# Fitting a nanobody to a MarR family regulator

This site on a MarR family transcriptional regulator from Thioalkalivibrio mixes arginines, tyrosines, amides and aliphatic side chains, so a binder has to cover nonpolar surface without stranding polar groups. Every structure here, and every gain, loss or tie, is a computational estimate rather than a measurement.

Target sequence: MPEATTQPEPLKTLPEETRLQALRLLAENPELTQRELADELGISLGATNYVLRALIDQGWVKAENFRKSHRKRAYLYLLTPAGLAEKLRVTRAFLALKQAKYRAIEQEIETLRRELREETGA

Starting nanobody: EVQLVESGGGLVQAGDSLRLSCTASGRTINNASVAWFRQAPGKEREFVSVISWLIDDTDYADSVRGRFSISADSAKNTVYLQMNSLKPEDTAVYYCAVRLVFDDDEDFTEDTADHWGQGTQVTVSS

Backbone model:
């Protein structure tokens, strides 16, 4: 429970899907800028700041100053060992959910097929 | 609404130290970038130092690097500018400014600031 919240949010935590997407994007490219991450997530820059804050506060991501050129700073947003573990945990959770939905859809399809085959009521 | 209040200015002698404070109210600014600017009489306002709270990173203008130090206290929603080895050319009105959205691909400039403090006078006599 985030007890020290000074600005209530509709959700106290990130949706797991957004969390996974952000962790996957940063795992693939730690050099993403905040604007690039926002574009990939399909959200505003300000909302992206909140995503990054949540990941940093949980200890899943850290930012390191990385200078690409003489005059321009760049940052790396690296997954920590805990962040990699969380990425794996959420990946497994979503896979299990998708597999369950797939099996449920298969059963619904078979029910409909049976109903069509049973065209002769008695 | 965010409001910034600077304090800590005054009259000091060359070589002295002084600490400025910038306290924010209205919201927590721990995702923000907070910068100090200064304006000497007859000159344009110039960048002094910035702290980007989200990623805990700082930067300084070359003229103050090694003498000034910026820090933050999130519990007090306050940013500090410790000014050591003050020189007469440091005499200026010092302003704090905040940019509420962190953008790692854009420098913090006067034009990108969302809110400004009222300014505090620092005068360094020789």
């Amino acid at each position: 429970m985030p007890e020290a919240t000074t600005q209530p949010e509709p959700l106290k935590t990130l949706p797991e899907e957004t969390r996974l997407q952000a962790l996957r994007l940063l795992a693939e490219n730690p050099e993403l800028t905040q604007r690039e991450l926002a574009d990939e997530l399909g959200i505003s820059l300000g909302a992206t700041n909140y995503v990054l804050r949540a990941l940093i506060d949980q200890g899943w991501v850290k930012a390191e100053n990385f200078r690409k050129s003489h005059r321009k700073r760049a940052y790396l947003y690296l997954l920590t060992p805990a962040g990699l573990a969380e990425k794996l945990r959420v990946t497994r959770a979503f896979l299990a959910l998708k597999q369950a939905k797939y099996r449920a859809i298969e059963q619904e399809i078979e029910t409909l097929r049976r109903e069509l085959r049973e065209e002769t009521g008695a | 609404e965010v409001q910034l209040v600077e304090s800590g200015g005054g009259l000091v002698q060359a070589g002295d130290s002084l600490r400025l404070s910038c306290t924010a109210s209205g919201r927590t600014i721990n995702n923000a970038s907070v910068a100090w600017f200064r304006q000497a009489p007859g000159k344009e306002r110039e960048f002094v130092s910035v702290i980007s709270w989200l990623i805990d990173d700082t930067d300084y203008a070359d003229s103050v690097r090694g003498r000034f130090s910026i820090s933050a206290d999130s519990a007090k929603n306050t940013v500090y500018l410790q000014m050591n080895s003050l020189k007469p050319e440091d005499t200026a009105v010092y302003y704090c400014a905040v940019r509420l959205v962190f953008d790692d691909d854009e420098d913090f400039t006067e034009d990108t600031a969302d809110h400004w403090g009222q300014g505090t006078q620092v005068t360094v006599s020789s």

Numbering is sequential along each chain, not by an antibody scheme. Each step changed the baseline, meaning the best nanobody so far.

## Step 1: position 102

The change was F to Y at position 102 in CDR3. The phenylalanine had rested against target Q34 and Y75, with a backbone hydrogen bond to N49. For this variant, predicted binding strength shrank sharply. No reliable complex emerged, so the site may lack room for the added hydroxyl.

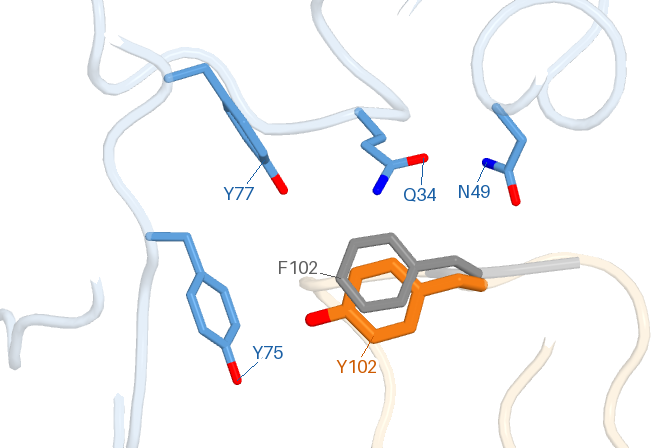
F to Y at position 102, with the old side chain gray, the new one orange and target Q34, N49, Y75 and Y77 blue. Throughout, dashed lines are the polar contacts of just the one model drawn; the text goes by what most predictions agree on, which may be fewer bonds.

## Step 2: position 54

L to F at position 54 replaced a CDR2 leucine lying on target helix residues N49, L52 and R53. The modeled complex suggested looser binding than the baseline. The ring also reached target Q34, but binder D57, F102 and D103 each lost packing, as though the extra bulk had displaced them.

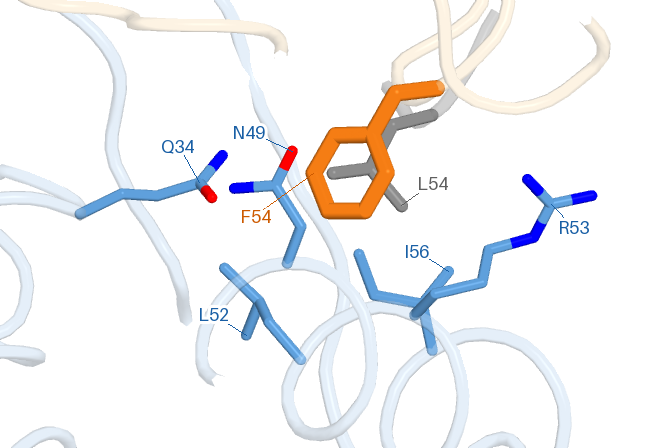
L to F at position 54, near target Q34, N49, L52 and R53.

## Step 3: positions 57 and 102

Consider D to F at position 57 with F to L at position 102. In CDR2, D57 had hydrogen-bonded to target N65 and Y75 and formed a salt bridge with R73, while binder F102 had touched target Q34 and Y75. Predicted affinity was greatly lowered. The variant could not be placed confidently, and neither change could be singled out.

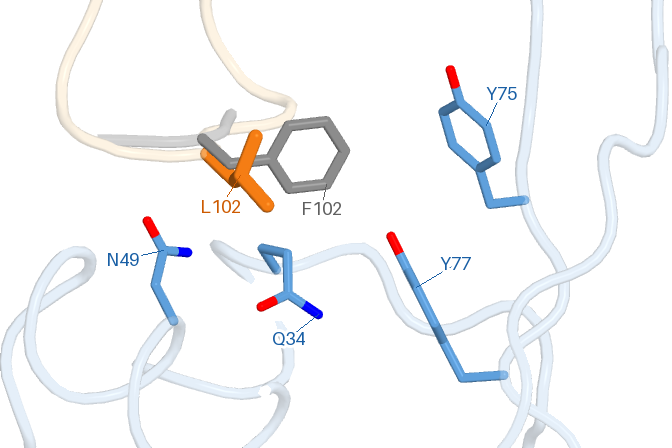
F to L at position 102, overlaid on the earlier pose beside target Q34, N49 and Y75.

## Step 4: positions 102 and 103

F to I at position 102 came with D to M at position 103, replacing the ring beside target Q34 and Y75 and the acid paired with target R35. Under this variant, interaction was predicted to be strongly disfavored. No dependable pose resulted; losing either the ring or the charge might have been responsible.

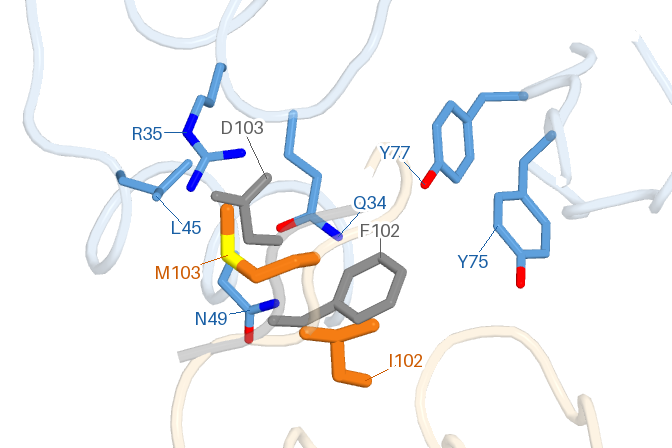
F to I at position 102 and D to M at position 103, near target Q34, R35, L45 and Y75.

## Step 5: positions 57 and 59

D to F at position 57 was paired with D to T at position 59. The first aspartate had engaged target N65, R73 and Y75, while the second only grazed R73. The modeled grip loosened. Binder F57 lay against target N65 and Y75, and binder T59 made no lasting contact. Packing probably did not repay the lost polar bonds.

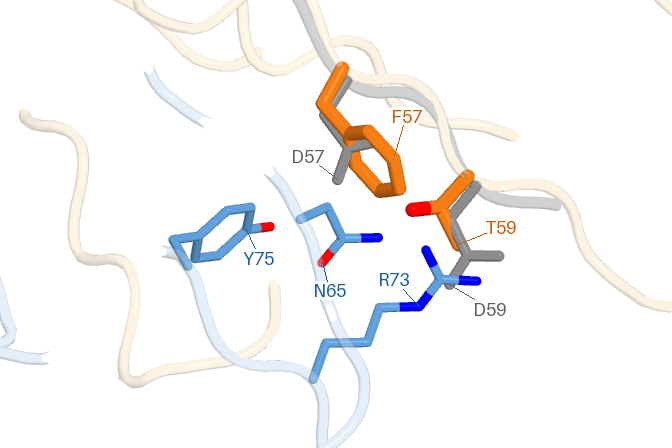
D to F at position 57 and D to T at position 59, near target N65, R73 and Y75.

## Step 6: position 52

S to F at position 52 replaced a CDR2 serine with no stable target contact. Swapped into the baseline, it boosted predicted binding and was carried forward. The ring settled on target R73, plausibly because an aromatic face suits arginine's long chain and flat, charged tip.

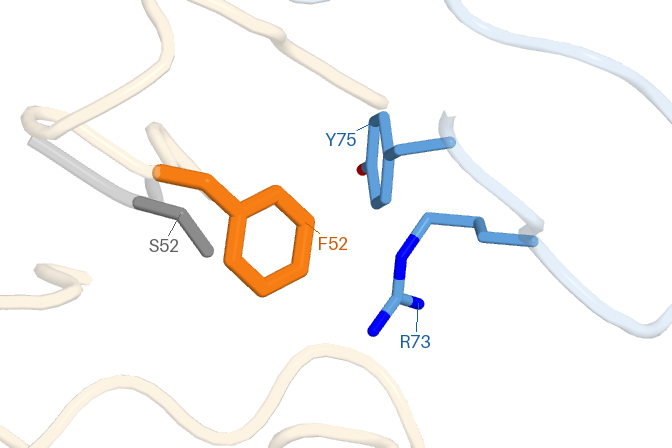
S to F at position 52, near target R73 and Y75.

## Step 7: positions 30 and 54

N to Y at position 30 in CDR1 accompanied L to F at position 54. The asparagine had made a backbone hydrogen bond to target R53, on the helix under the leucine. Predicted binding strength shrank greatly. The tyrosine packed against target R53 and the phenylalanine additionally reached target Q34, I56 and Y77, but the pose shifted, perhaps from crowding.

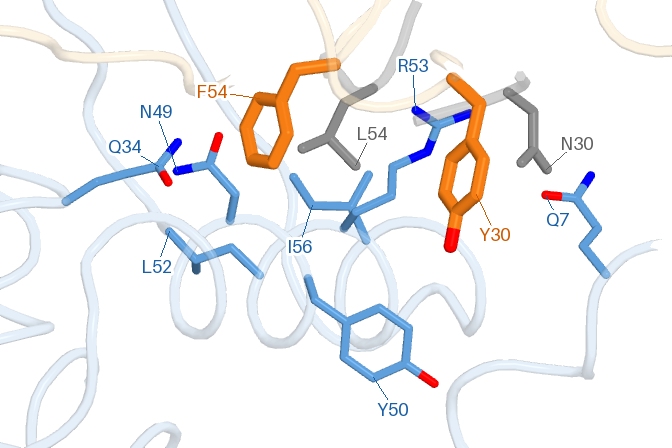
N to Y at position 30 and L to F at position 54, near target Q34, N49, R53 and I56.

## Step 8: positions 26 and 104

G to L at position 26, which had no steady contact, joined D to P at position 104. The aspartate had sat against target T33, Q34 and Y75, hydrogen-bonding to Y77 and the Q34 backbone. Modeling suggested much looser binding. No convincing complex formed, possibly because proline's side chain cannot make those bonds.

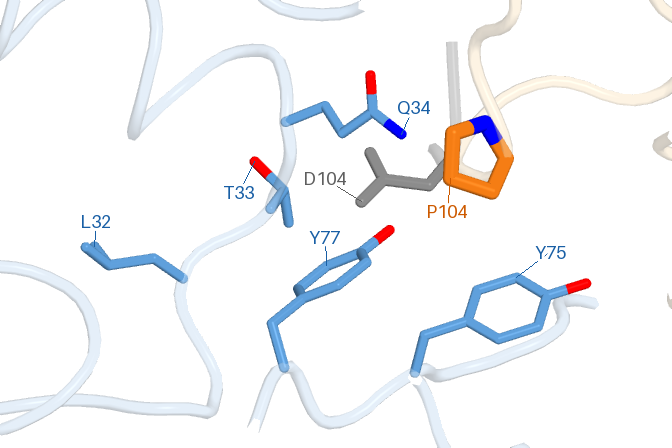
D to P at position 104, near target T33, Q34, Y75 and Y77.

## Step 9: position 55

Consider I to V at position 55, where CDR2 had met target strand residues A63 and Y75. Predicted affinity was about level with the baseline, which stayed in place. Valine kept both contacts and added target Y77, so isoleucine's extra carbon seemed dispensable.

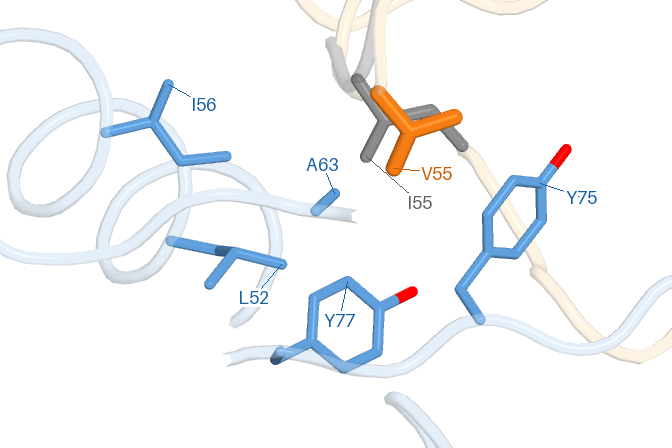
I to V at position 55, near target A63, Y75 and Y77.

## Step 10: positions 31 and 55

N to A at position 31 was combined with I to V at position 55. The CDR1 asparagine had hydrogen-bonded to target R53, and the isoleucine had touched target A63 and Y75. Interaction was predicted to be favored, and both changes entered the baseline. Alanine nestled against target N49 and R53, and binder N30 gained packing on that arginine. Since valine alone was neutral, alanine's close fit probably supplied the gain.

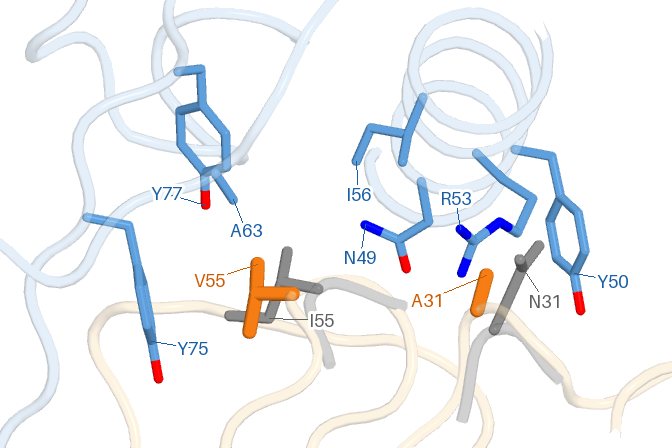
N to A at position 31 and I to V at position 55, near target N49, R53, A63 and Y75.

## Step 11: positions 29 and 104

I to S at position 29 came with D to E at position 104. Only the aspartate had held the target, through T33, Q34, Y75 and Y77. The predicted grip loosened markedly. Glutamate kept those contacts and serine made none, but binder N30 and A31 lost their packing on target R53. The isoleucine may have braced CDR1 from within.

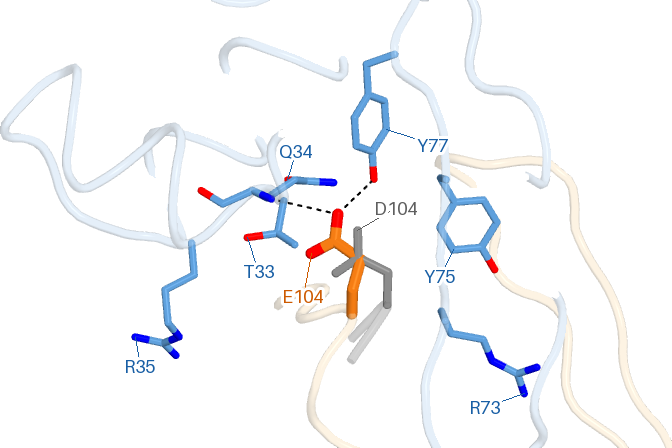
D to E at position 104, near target T33, Q34, R73 and Y77.

## Step 12: positions 54 and 57

L to Q at position 54 and D to L at position 57 replaced the leucine on target N49, L52 and R53 and the aspartate bonded to target Y75. Together they severely impaired predicted binding. No trustworthy pose emerged; reversing polarity may have mismatched either position.

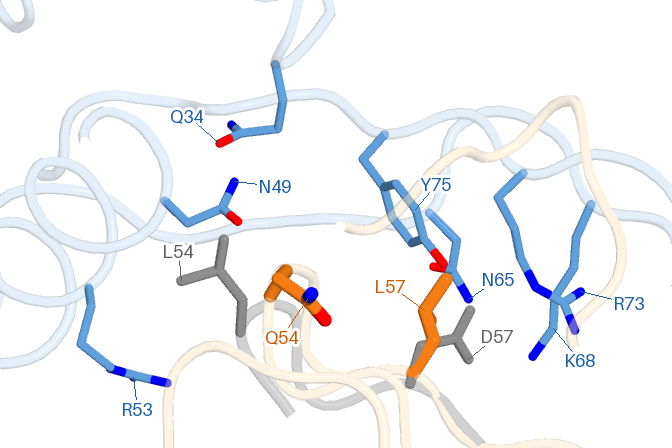
L to Q at position 54 and D to L at position 57, overlaid on the earlier pose beside target N49, R53, N65 and Y75.

## Step 13: positions 33 and 104

S to D at position 33 accompanied D to E at position 104. The serine had no regular target contact, while the old aspartate had bonded to target Q34 and Y77. Predicted binding strength grew, and this variant became the baseline. Binder D33 also stayed clear of the target. Binder E104 kept both bonds and added a backbone hydrogen bond to target R73. Its length may have seated CDR3 better, though this step did not separate the changes.

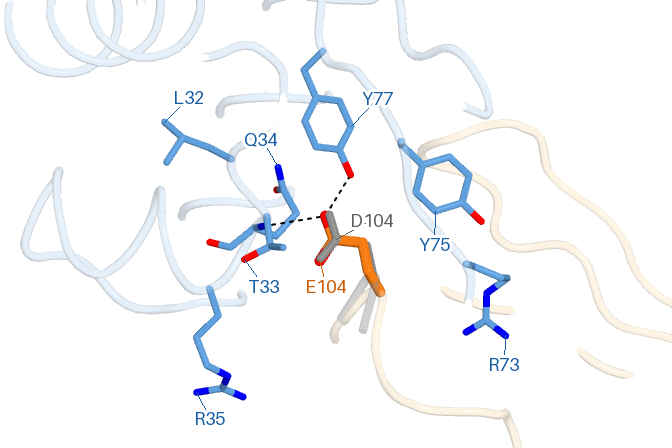
D to E at position 104, near target Q34, R73, Y75 and Y77.

## Step 14: positions 54 and 103

L to G at position 54 and D to A at position 103 trimmed the leucine on target Q34, N49, L52 and R53 and the acid paired with target R35. Modeling suggested far looser binding. The pose was uncertain, plausibly through lost packing, lost charge or both.

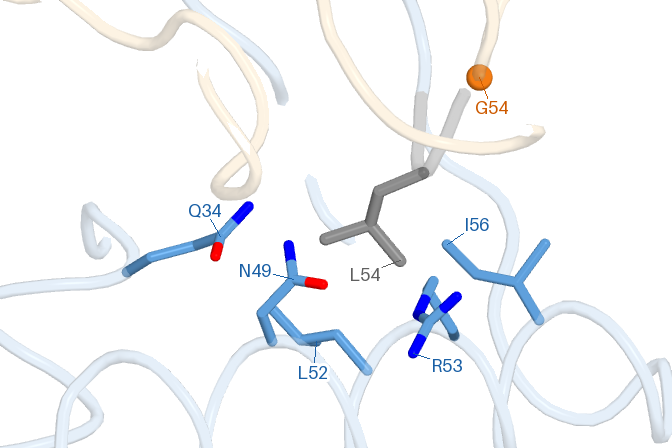
L to G at position 54, near target Q34, N49, L52 and R53.

## Step 15: position 31

Consider A to N at position 31, where alanine had touched target N49, Y50 and R53. Predicted affinity was lowered substantially. Asparagine hydrogen-bonded to target N49 but left Y50, and binder L54, F102 and E104 each lost a contact while others formed. A small side chain apparently mattered more here than added hydrogen bonds.

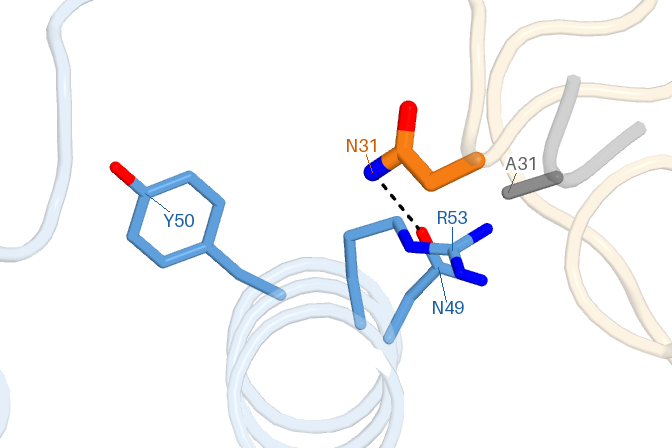
A to N at position 31, near target N49, Y50 and R53.

## Step 16: positions 31 and 104

A to N at position 31 joined E to D at position 104, replacing the alanine on the target helix and the glutamate bonded to target Q34, R73 and Y77. Interaction was predicted to be heavily disfavored. Aspartate retained those bonds, whereas asparagine touched only target R53, again hinting at a poorer fit on the helix.

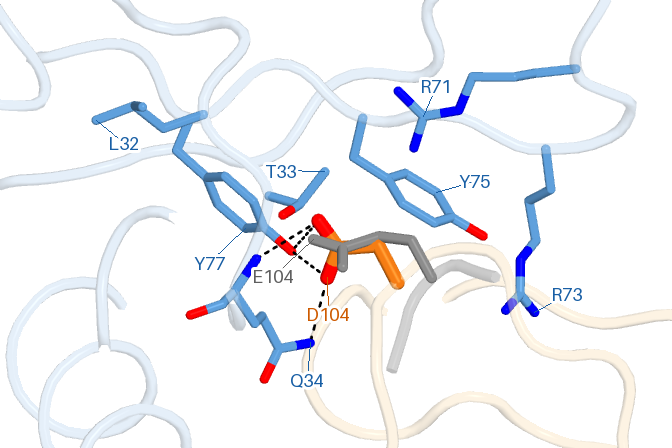
E to D at position 104, near target Q34, R73, Y75 and Y77.

## Step 17: positions 55 and 57

V to I at position 55 came with D to Y at position 57. Valine had covered target A63, Y75 and Y77, and aspartate had bonded to target N65 and Y75. The modeled grip loosened drastically, leaving no reliable pose. Isoleucine had been tolerated earlier, making the bulky tyrosine the likelier cause.

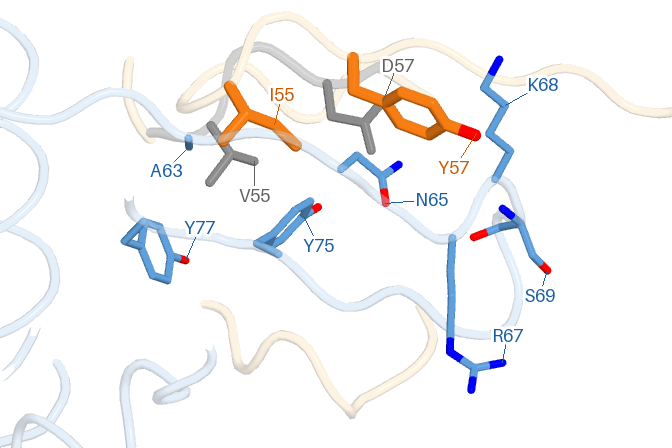
V to I at position 55 and D to Y at position 57, near target A63, N65, Y75 and Y77.

## Step 18: position 104

E to D at position 104 shortened the residue contacting target T33, Q34, R73, Y75 and Y77. Swapped into the baseline, it greatly impaired predicted binding. Aspartate lost target T33 and the hydrogen bonds to Q34 and R73, and binder W53 lost its backbone bond to target R53. Glutamate's reach therefore seemed important, at least alongside binder D33.

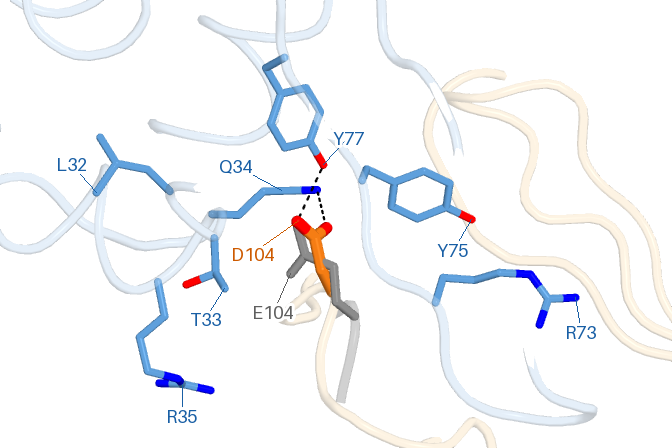
E to D at position 104, near target T33, Q34, R73 and Y77.

## What the predictions favored

The best design came from step 13 and was predicted to bind far better than the start. It carried the new residues A31, D33, F52, V55 and E104.

Final sequence: EVQLVESGGGLVQAGDSLRLSCTASGRTINAADVAWFRQAPGKEREFVSVIFWLVDDTDYADSVRGRFSISADSAKNTVYLQMNSLKPEDTAVYYCAVRLVFDEDEDFTEDTADHWGQGTQVTVSS

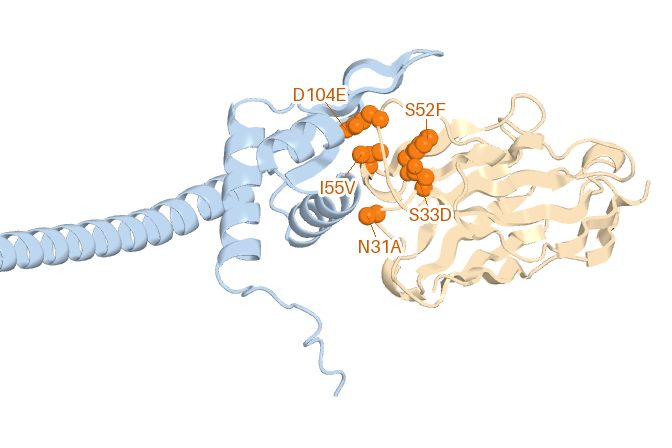
The final complex, with the target pale blue, the binder pale orange and side chains differing from the start as orange spheres.

All three binder loops carried the modeled interface. Against the target helix spanning N49 to R53, the predictions favored a small alanine at position 31 and leucine at 54. Along the target strands, they favored an aromatic ring at 52 for R73, valine or isoleucine at 55 for A63 and Y75, and aspartate at 57 for N65 and Y75. In CDR3, they favored phenylalanine at 102, aspartate at 103 for target R35, and glutamate at 104 for target Q34 and Y77. Binder positions 33, 57 and 103 were never changed alone, so their roles were less certain.

The predictions argued against asparagine at 31, phenylalanine at 54, tyrosine at 102 and shortening E104, and more tentatively against removing the acids at 57 and 103 or replacing binder I29. They did not favor extra contacts that came at the expense of neighboring ones.